Designing a minibinder for a RusA-like resolvase

Target, a RusA-like resolvase: MSPEHTLALDWTSPPLTENQRLNRWERARRVRDVRATTALWGRRIRGARRVEVILTWVVADARKRDEDNVVPTLKALCDGLVDAGVVPDDTPRYMVKRMPVVALRRGARPHMELLVRVLDVPTSDVSASMTTEANASQRKAEA

Starting binder: SEFDRVARSAAEEYGMEPEIARNVVRILLSDQPAIPEELRRTGRLSPEGERALREAIEEFLRLQ

In silico complex, binder last:
């Protein structure tokens, strides 16, 4: 079973969107603050070699919302995961960034959720790379 | 609540959106178990705990 880490984000809507009307300095502050959220939270994610990242916006009504408008928030959150040292960078070798999801849950309070799933990719295991014969012993420690 | 007050103060001081500040404070408190334990036990955050939290926020924002 792949380790999963979930961050509940008490945000009723994405703090960064394609359509928002912010001046350059206001947007930079929001990018900084969103990025800081996962740079701080991500410190608890250790030993990951590659991750899958899924941002979900939970909404309580069926009003039309484009998932594309949530991407700027996902981008800043992913930058924060890199800052935290979860993975070396946000390229596909290390990070699979899924299109954000808008999920209707009637009766729930609107919020956001970030799921970070550790992907089990042998090429990202530095110890296994150095000791291929010891893969069996490393596998006992990691499985 | 004391948590809401601290989060609101951080939002104002550092120019953060309130909802973002609330999450940042919650994360920082989870990283320093003594502070949440003190808050649970006494119902309030000590001046030392509040200062430590502000310093962590400041250091973190400086690294961005």
């Amino acid at each position: 079973m792949s380790p999963e880490h979930t961050l509940a984000l008490d945000w009723t809507s994405p703090p960064l969107t394609e359509n928002q009307r912010l001046n350059r300095w206001e947007r930079a502050r929001r990018v900084r603050d969103v990025r800081a959220t996962t740079a701080l939270w991500g410190r608890r994610i250790r030993g990951a070699r590659r991750v899958e990242v899924i941002l979900t916006w939970v909404v309580a009504d069926a009003r039309k919302r484009d998932e594309d408008n949530v991407v700027p928030t996902l981008k800043a959150l992913c930058d924060g995961l890199v800052d935290a040292g979860v993975v070396p960078d946000d390229t596909p070798r290390y990070m699979v960034k899924r299109m954000p999801v808008v999920a209707l849950r009637r009766g729930a309070r609107p919020h956001m959720e970030l799921l970070v799933r550790v992907l089990d990719v042998p090429t990202s295991d530095v110890s296994a790379s150095m000791t291929t014969e010891a893969n069996a012993s490393q596998r006992k420690a990691e499985a | 609540s004391e948590f809401d007050r601290v989060a609101r103060s951080a939002a104002e001081e550092y120019g953060m959106e309130p909802e973002i500040a609330r999450n940042v404070v919650r994360i920082l408190l989870s990283d320093q178990p003594a502070i949440p334990e003190e808050l649970r036990r006494t119902g309030r955050l000590s001046p030392e705990g509040e200062r430590a939290l502000r310093e962590a926020i400041e250091e973190f924002l400086r690294l961005q």

Every structure and every effect on binding described here comes from computation, not from experiment.

Q: Trial 1 changes binder serine 30 to glutamate. Claim: the variant is predicted to bind better than the starting design. Agree or disagree?

A: Agree, it is predicted to bind better. In helix 2, Ser30 hydrogen-bonds to target Arg44. Glu30 makes a salt bridge there instead, while binder Arg26 takes over from Arg22 in pairing with target Asp10. Either change could contribute. This variant becomes the parent, the design that trials build on until one improves on it.

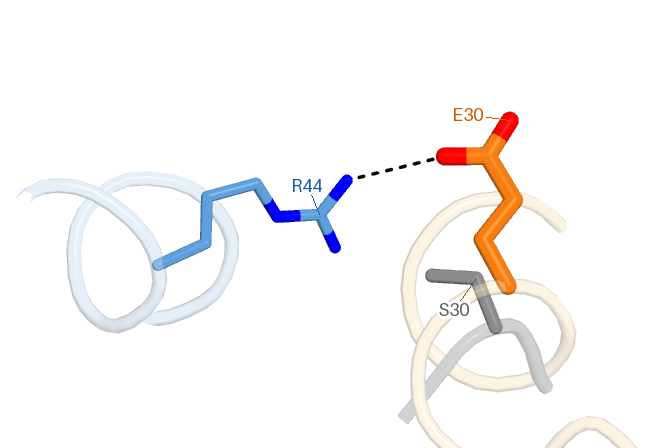
Serine 30 to glutamate beside target Arg44, with the old side chain gray, the new one orange and the target blue. Throughout, dashed lines are the polar contacts of just the one model drawn; the discussion ignores those that don't recur across predictions.

Q: Trial 2 changes binder leucine 61 to glutamate. Good or bad for predicted binding?

A: Bad. Leu61, in helix 4, grazes target Arg32, Asp33 and Ala36, whereas Glu61 finds no lasting partner. Binder Arg22 regains its salt bridge, but Tyr14 and Met16 lose their contacts with target Arg32 and Asp33. An acid here may unsettle the neighbouring interface.

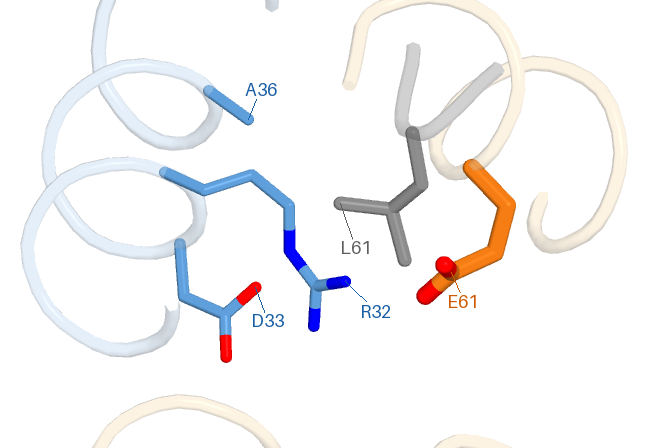
Leucine 61 to glutamate, with target Arg32, Asp33 and Ala36.

Q: Does trial 3, leucine 61 to arginine, make the binder stickier in the model?

A: No, it is predicted to be about equally sticky, and Leu61 stays. Arg61 brings a positive charge close to target Arg32 at no apparent net cost. Its long hydrocarbon stem may stand in for leucine.

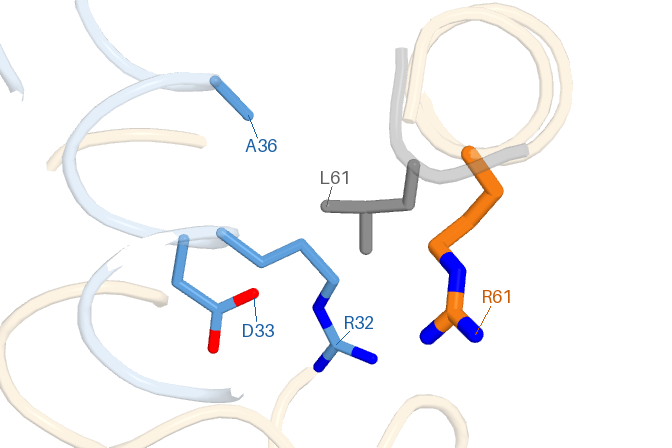
Leucine 61 to arginine, with target Arg32, Asp33 and Ala36.

Q: Trial 4 changes binder arginine 22 to glycine and isoleucine 27 to valine. Claim: predicted binding improves. Agree or disagree?

A: Disagree; predicted binding is far worse. In the parent's helix 2, Arg22 brushes target Asp10 and Ile27 nestles against target Leu7, Leu40 and Trp41. The variant cannot be placed reliably on the target. Glycine may loosen the helix and valine may underfill the hydrophobic patch, but their effects cannot be separated.

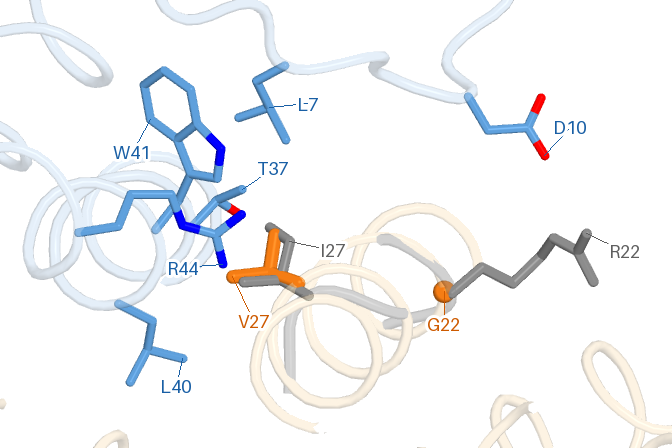
Arginine 22 to glycine and isoleucine 27 to valine, with target Leu7, Asp10, Leu40 and Trp41.

Q: Trial 5 changes binder valine 24 to proline. Good or bad for predicted binding?

A: Bad. Val24 only skims target Thr37 and Leu40, yet with proline the binding arrangement becomes uncertain. Proline lacks the backbone hydrogen that a helix uses for bonding, so it probably distorts helix 2.

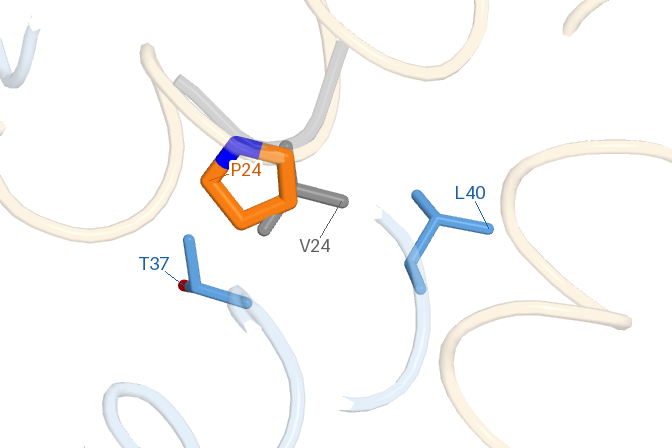
Valine 24 to proline, with target Thr37 and Leu40.

Q: Does trial 6, aspartate 31 to methionine, make the binder stickier in the model?

A: No, modelled stickiness is about the same, and Asp31 stays. Its salt bridge from helix 2 to target Arg44 gives way to a glancing contact with target Arg43. Binder Arg22 regains its bridge to target Asp10, which may compensate, or the lost bridge may simply matter little.

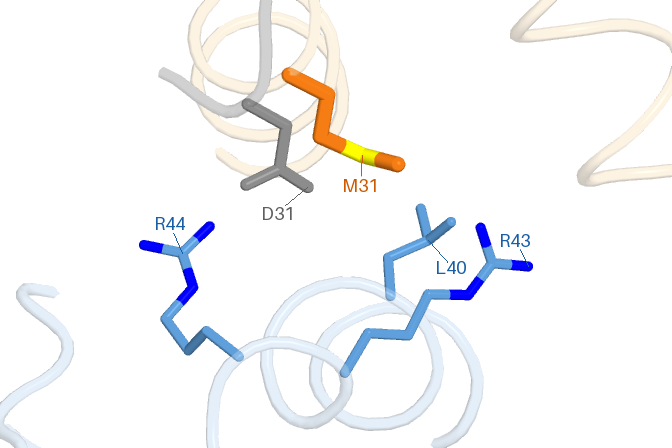
Aspartate 31 to methionine, with target Leu40, Arg43 and Arg44.

Q: Trial 7 changes binder glutamate 17 to glycine. Claim: the variant is predicted to bind better than the parent. Agree or disagree?

A: Disagree; it is predicted to bind worse. Glu17, in a loop, lies against target Arg30 and forms a salt bridge with it. Glycine can do neither and may make the loop floppier, which could explain why no dependable complex emerges.

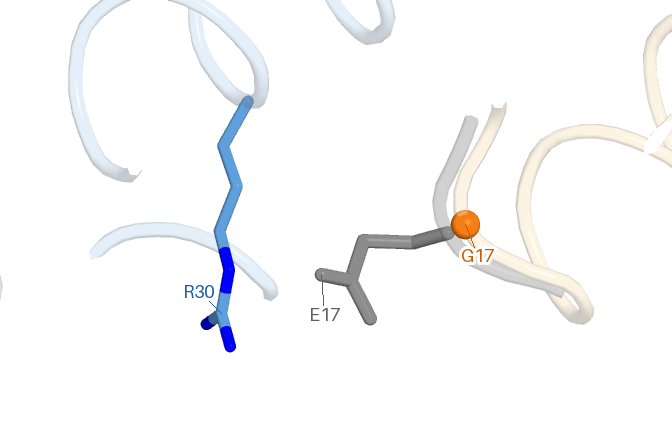
Glutamate 17 to glycine, with target Arg30.

Q: Trial 8 changes binder arginine 22 to lysine. Good or bad for predicted binding?

A: Bad. Lys22 makes a salt bridge with target Asp10, which Arg22 hardly reaches, but binder Arg26 loses its own bridge to that residue. The new pairing apparently displaces a more useful one.

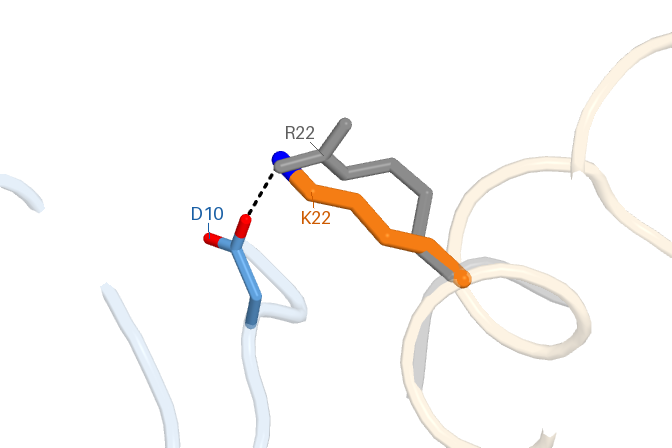
Arginine 22 to lysine, with target Asp10.

Q: Does trial 9, asparagine 23 to lysine, make the binder stickier in the model?

A: No, it is predicted to be far less sticky. Asn23, in helix 2, rests on target Leu9 and Asp10 and hydrogen-bonds to the Asp10 backbone. A long, charged lysine probably cannot reproduce the short amide's fit, and the variant has no well-defined position on the target.

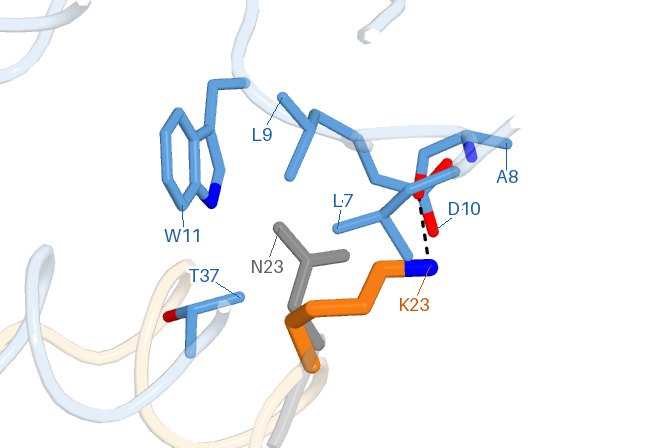
Asparagine 23 to lysine, with target Leu9, Asp10 and Trp11.

Q: Trial 10 changes binder leucine 61 to alanine. Claim: predicted binding improves. Agree or disagree?

A: Disagree; predicted binding is worse, and the docking becomes uncertain. Leucine's faint contacts with target Arg32, Asp33 and Ala36 hardly explain this. A longer side chain may help support helix 4.

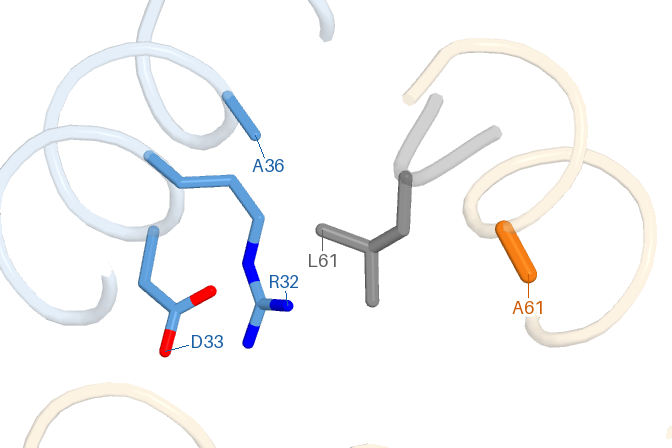
Leucine 61 to alanine, with target Arg32, Asp33 and Ala36.

Q: Trial 11 changes binder isoleucine 20 to valine. Good or bad for predicted binding?

A: Good, by a large margin, and this becomes the parent. In helix 2, Ile20 leans on target Trp11, Pro15 and Asp33; Val20 keeps only Asp33, and the binder shifts. Its Arg22 now lies against target Asp10 in a salt bridge, and its Ile27 gains a backbone hydrogen bond with target Arg44. Binder Tyr14 loses its hydrogen bond, and Met16 and Glu17 lose their packing. The smaller side chain seems to let helix 2 settle more favorably.

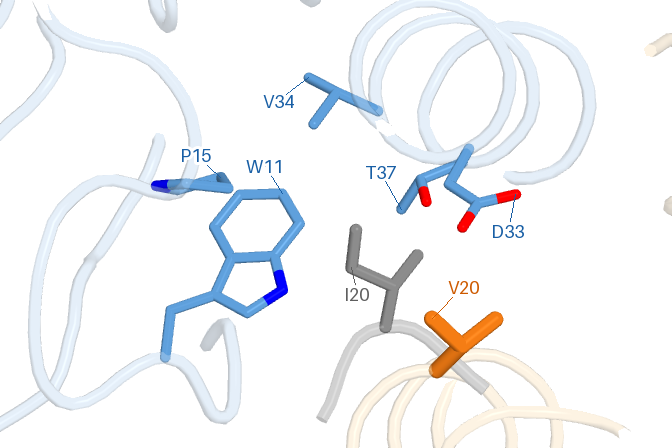
Isoleucine 20 to valine, with target Trp11, Pro15 and Asp33.

Q: Does trial 12, glutamate 59 to glutamine with leucine 63 to glutamate, make the binder stickier in the model?

A: No, it is predicted to be far less sticky. In the parent's helix 4, Glu59 lies against target Leu40 and forms a salt bridge with target Arg43, while Leu63 covers target Ala36, Ala39 and Leu40. The variant finds no convincing placement. Losing a charge pair, putting an acid on a nonpolar surface, or both could be responsible.

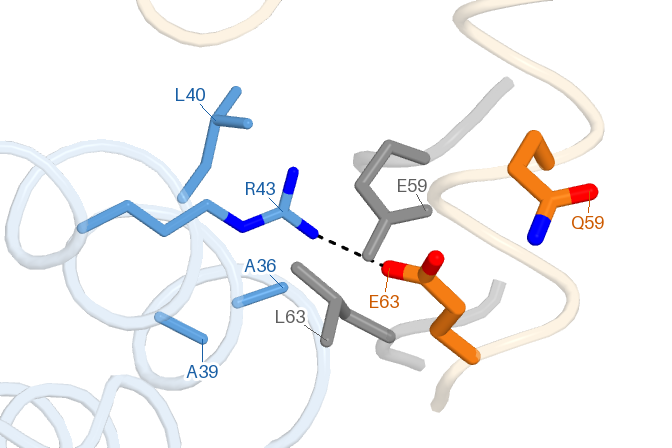
Glutamate 59 to glutamine and leucine 63 to glutamate, with target Ala36, Ala39, Leu40 and Arg43.

Q: Trial 13 changes binder leucine 29 to phenylalanine and leucine 61 to lysine. Claim: the variant is predicted to bind better than the parent. Agree or disagree?

A: Agree, it is predicted to bind far better, and both replacements pass into the parent. Neither position, in helices 2 and 4 respectively, holds a lasting target contact before or after. Elsewhere, binder Glu17 comes to rest on target Arg29, and binder Glu19 meets target Asp10 and hydrogen-bonds to the backbone of target Thr12. The benefit appears indirect and cannot be assigned to either replacement alone.

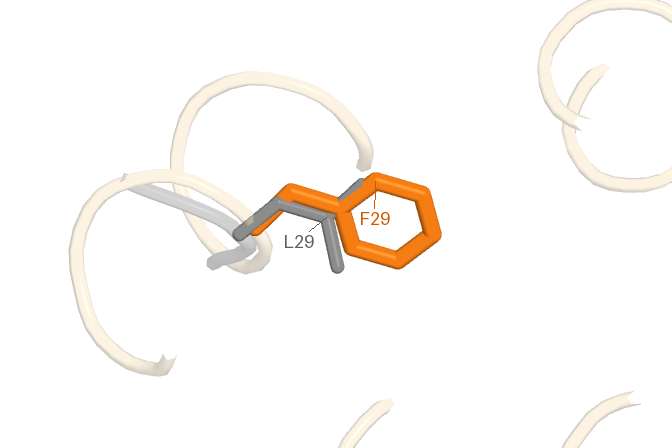
Leucine 29 to phenylalanine, with no target residue near enough to draw.

Q: Trial 14 changes binder phenylalanine 3 to methionine and asparagine 23 to aspartate. Good or bad for predicted binding?

A: Very bad, with no trustworthy complex. Phe3, in helix 1, only grazes target Asp10, while Asn23 touches target Leu9 and bonds to the Asp10 backbone. Aspartate lacks the amide's hydrogen-bond donor and may repel Asp10, although losing Phe3 could also disturb the binder's fold.

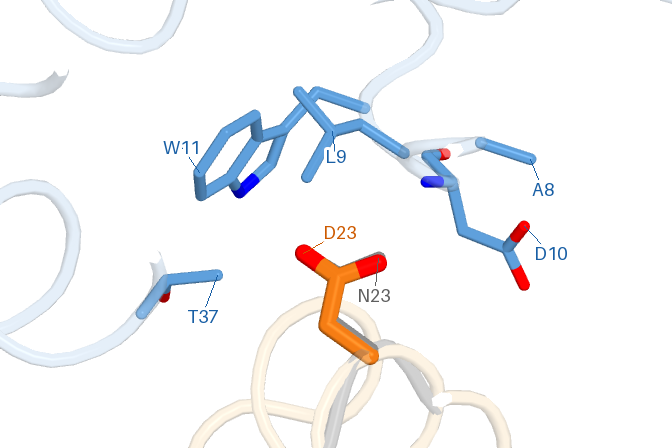
Asparagine 23 to aspartate, overlaid on the parent's pose, with target Leu9, Asp10 and Trp11.

Q: Does trial 15, isoleucine 27 to lysine with glutamate 59 to aspartate, make the binder stickier in the model?

A: No, it is predicted to be far less sticky, and its placement is unresolved. Lys27 would bring a charge to target Leu7, Leu40 and Trp41, where isoleucine fits, and the shorter Asp59 might not reach target Arg43. Either could do the damage.

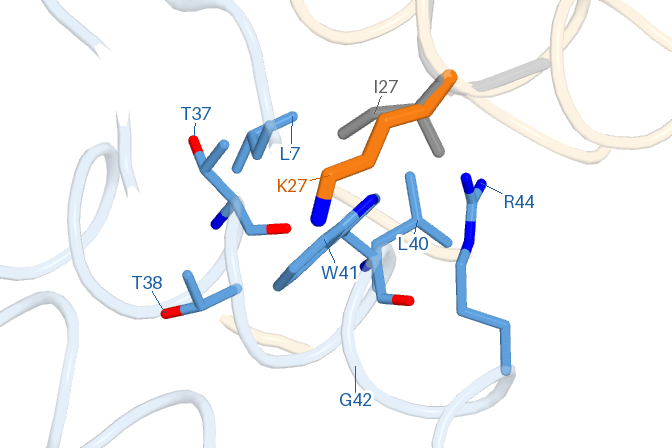
Isoleucine 27 to lysine, overlaid on the parent's pose, with target Leu7, Leu40 and Trp41.

Q: Trial 16 changes binder arginine 26 to histidine and phenylalanine 60 to arginine. Claim: predicted binding improves. Agree or disagree?

A: Disagree; predicted binding is far worse, with no clear docking. Arg26, in helix 2, pairs with target Asp10, a role that the shorter, mostly neutral histidine is unlikely to fill. Phe60, in helix 4, covers target Asp33, Ala36 and Thr37, and arginine may pack there less well than a ring. The share of each is unknown.

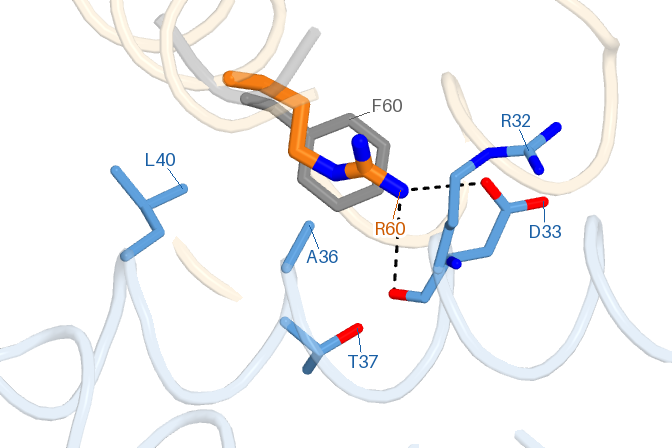
Phenylalanine 60 to arginine, with target Asp33, Ala36 and Thr37.

Q: Trial 17 changes binder glutamate 30 to arginine and aspartate 31 to serine. Good or bad for predicted binding?

A: Neither, so the parent stands. Both acids form salt bridges with target Arg44, which their replacements merely brush. The contacts do not explain why this costs so little, but the bridges appear dispensable in this parent, despite the gain in trial 1.

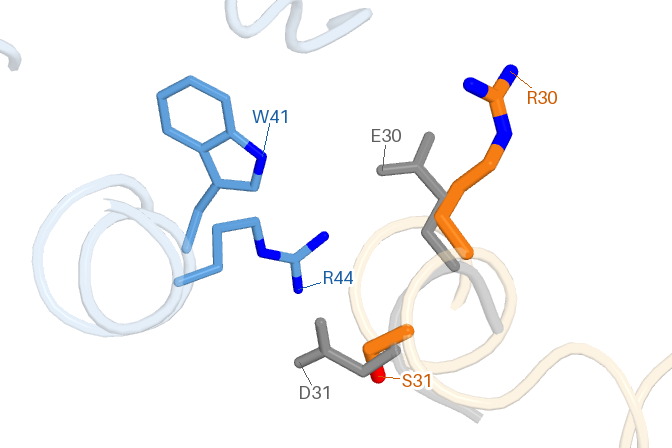
Glutamate 30 to arginine and aspartate 31 to serine, with target Trp41 and Arg44.

Q: Does trial 18, glutamate 17 to tryptophan, make the binder stickier in the model?

A: No, it is predicted to be less sticky. Glu17 has a salt bridge with target Arg29, despite the like charge of nearby target Glu26. Trp17 spreads over target Glu26, Arg29 and Arg30, but the bridge disappears, as does binder Glu19's hydrogen bond to target Thr12. Broader contact apparently fails to repay these polar losses.

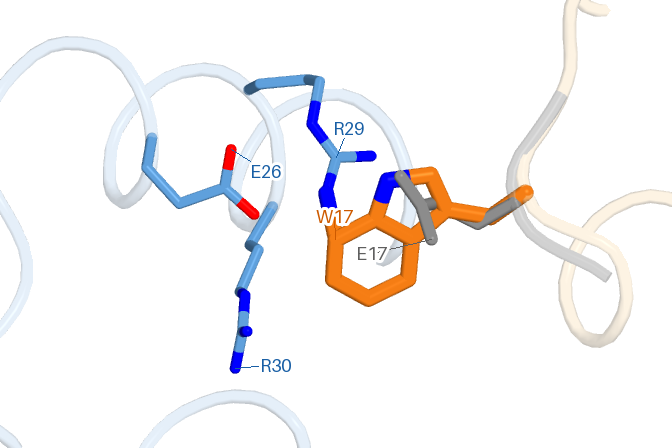
Glutamate 17 to tryptophan, with target Glu26, Arg29 and Arg30.

Q: Trial 19 changes binder isoleucine 27 to glutamate. Claim: the variant is predicted to bind better than the parent. Agree or disagree?

A: Disagree; it is predicted to bind far worse and cannot be positioned with confidence. Ile27 sits against target Leu7, Leu40 and Trp41, where burying a charge is probably costly. Made alone, this replacement shows that position 27 itself matters to the prediction.

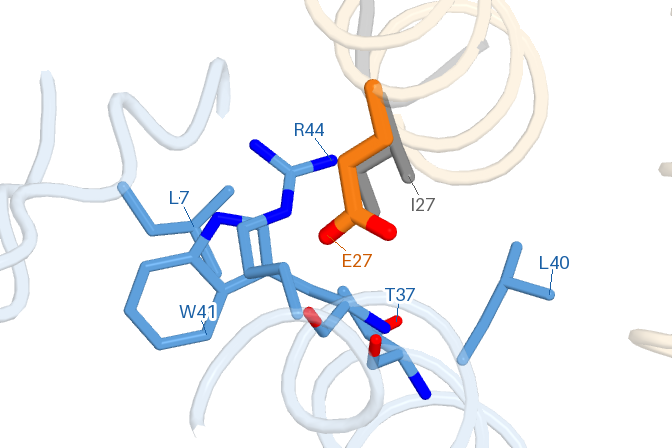
Isoleucine 27 to glutamate, overlaid on the parent's pose, with target Leu7, Leu40 and Trp41.

The best design comes from trial 13 and carries isoleucine 20 to valine, leucine 29 to phenylalanine, serine 30 to glutamate and leucine 61 to lysine. Its interface is modelled with confidence, and it is predicted to bind far better than the start.

Final binder: SEFDRVARSAAEEYGMEPEVARNVVRILFEDQPAIPEELRRTGRLSPEGERALREAIEEFKRLQ

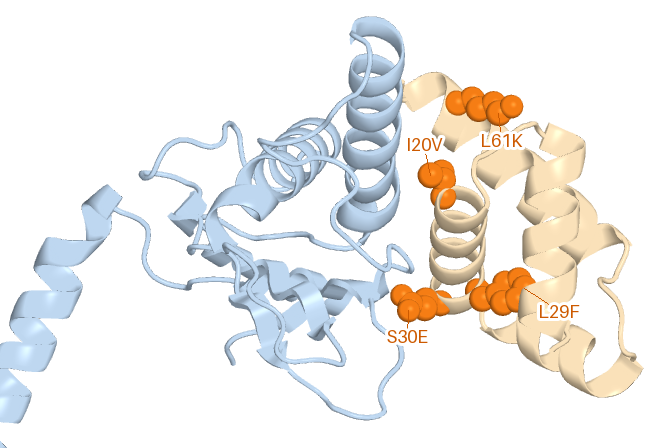
The final complex, with the target pale blue, the binder pale orange and side chains that differ from the start as orange spheres.

For this target, the predictions favor an interface carried by binder helices 2 and 4. On helix 2, they favor hydrophobic Ile27 against target Leu7, Leu40 and Trp41, the neutral amide of Asn23 at the backbone of target Asp10, arginines at 22 and 26 for that residue's charge, and valine over isoleucine at 20. Binder Glu19 adds contacts with target Asp10 through Thr12, and the loop does best with Glu17 facing a target arginine.

On helix 4, they favor Glu59 beside target Arg43, with nonpolar Phe60 and Leu63 over the surface around target Ala36, though this evidence comes from paired replacements. Binder Phe29 and Lys61 are favored as a pair without steady target contact, and the acids at 30 and 31 appear optional in the final design. The predictions argue against a charge at binder position 23 or 27, proline at 24, glycine or tryptophan at 17 and, less certainly, a charge at 60 or 63.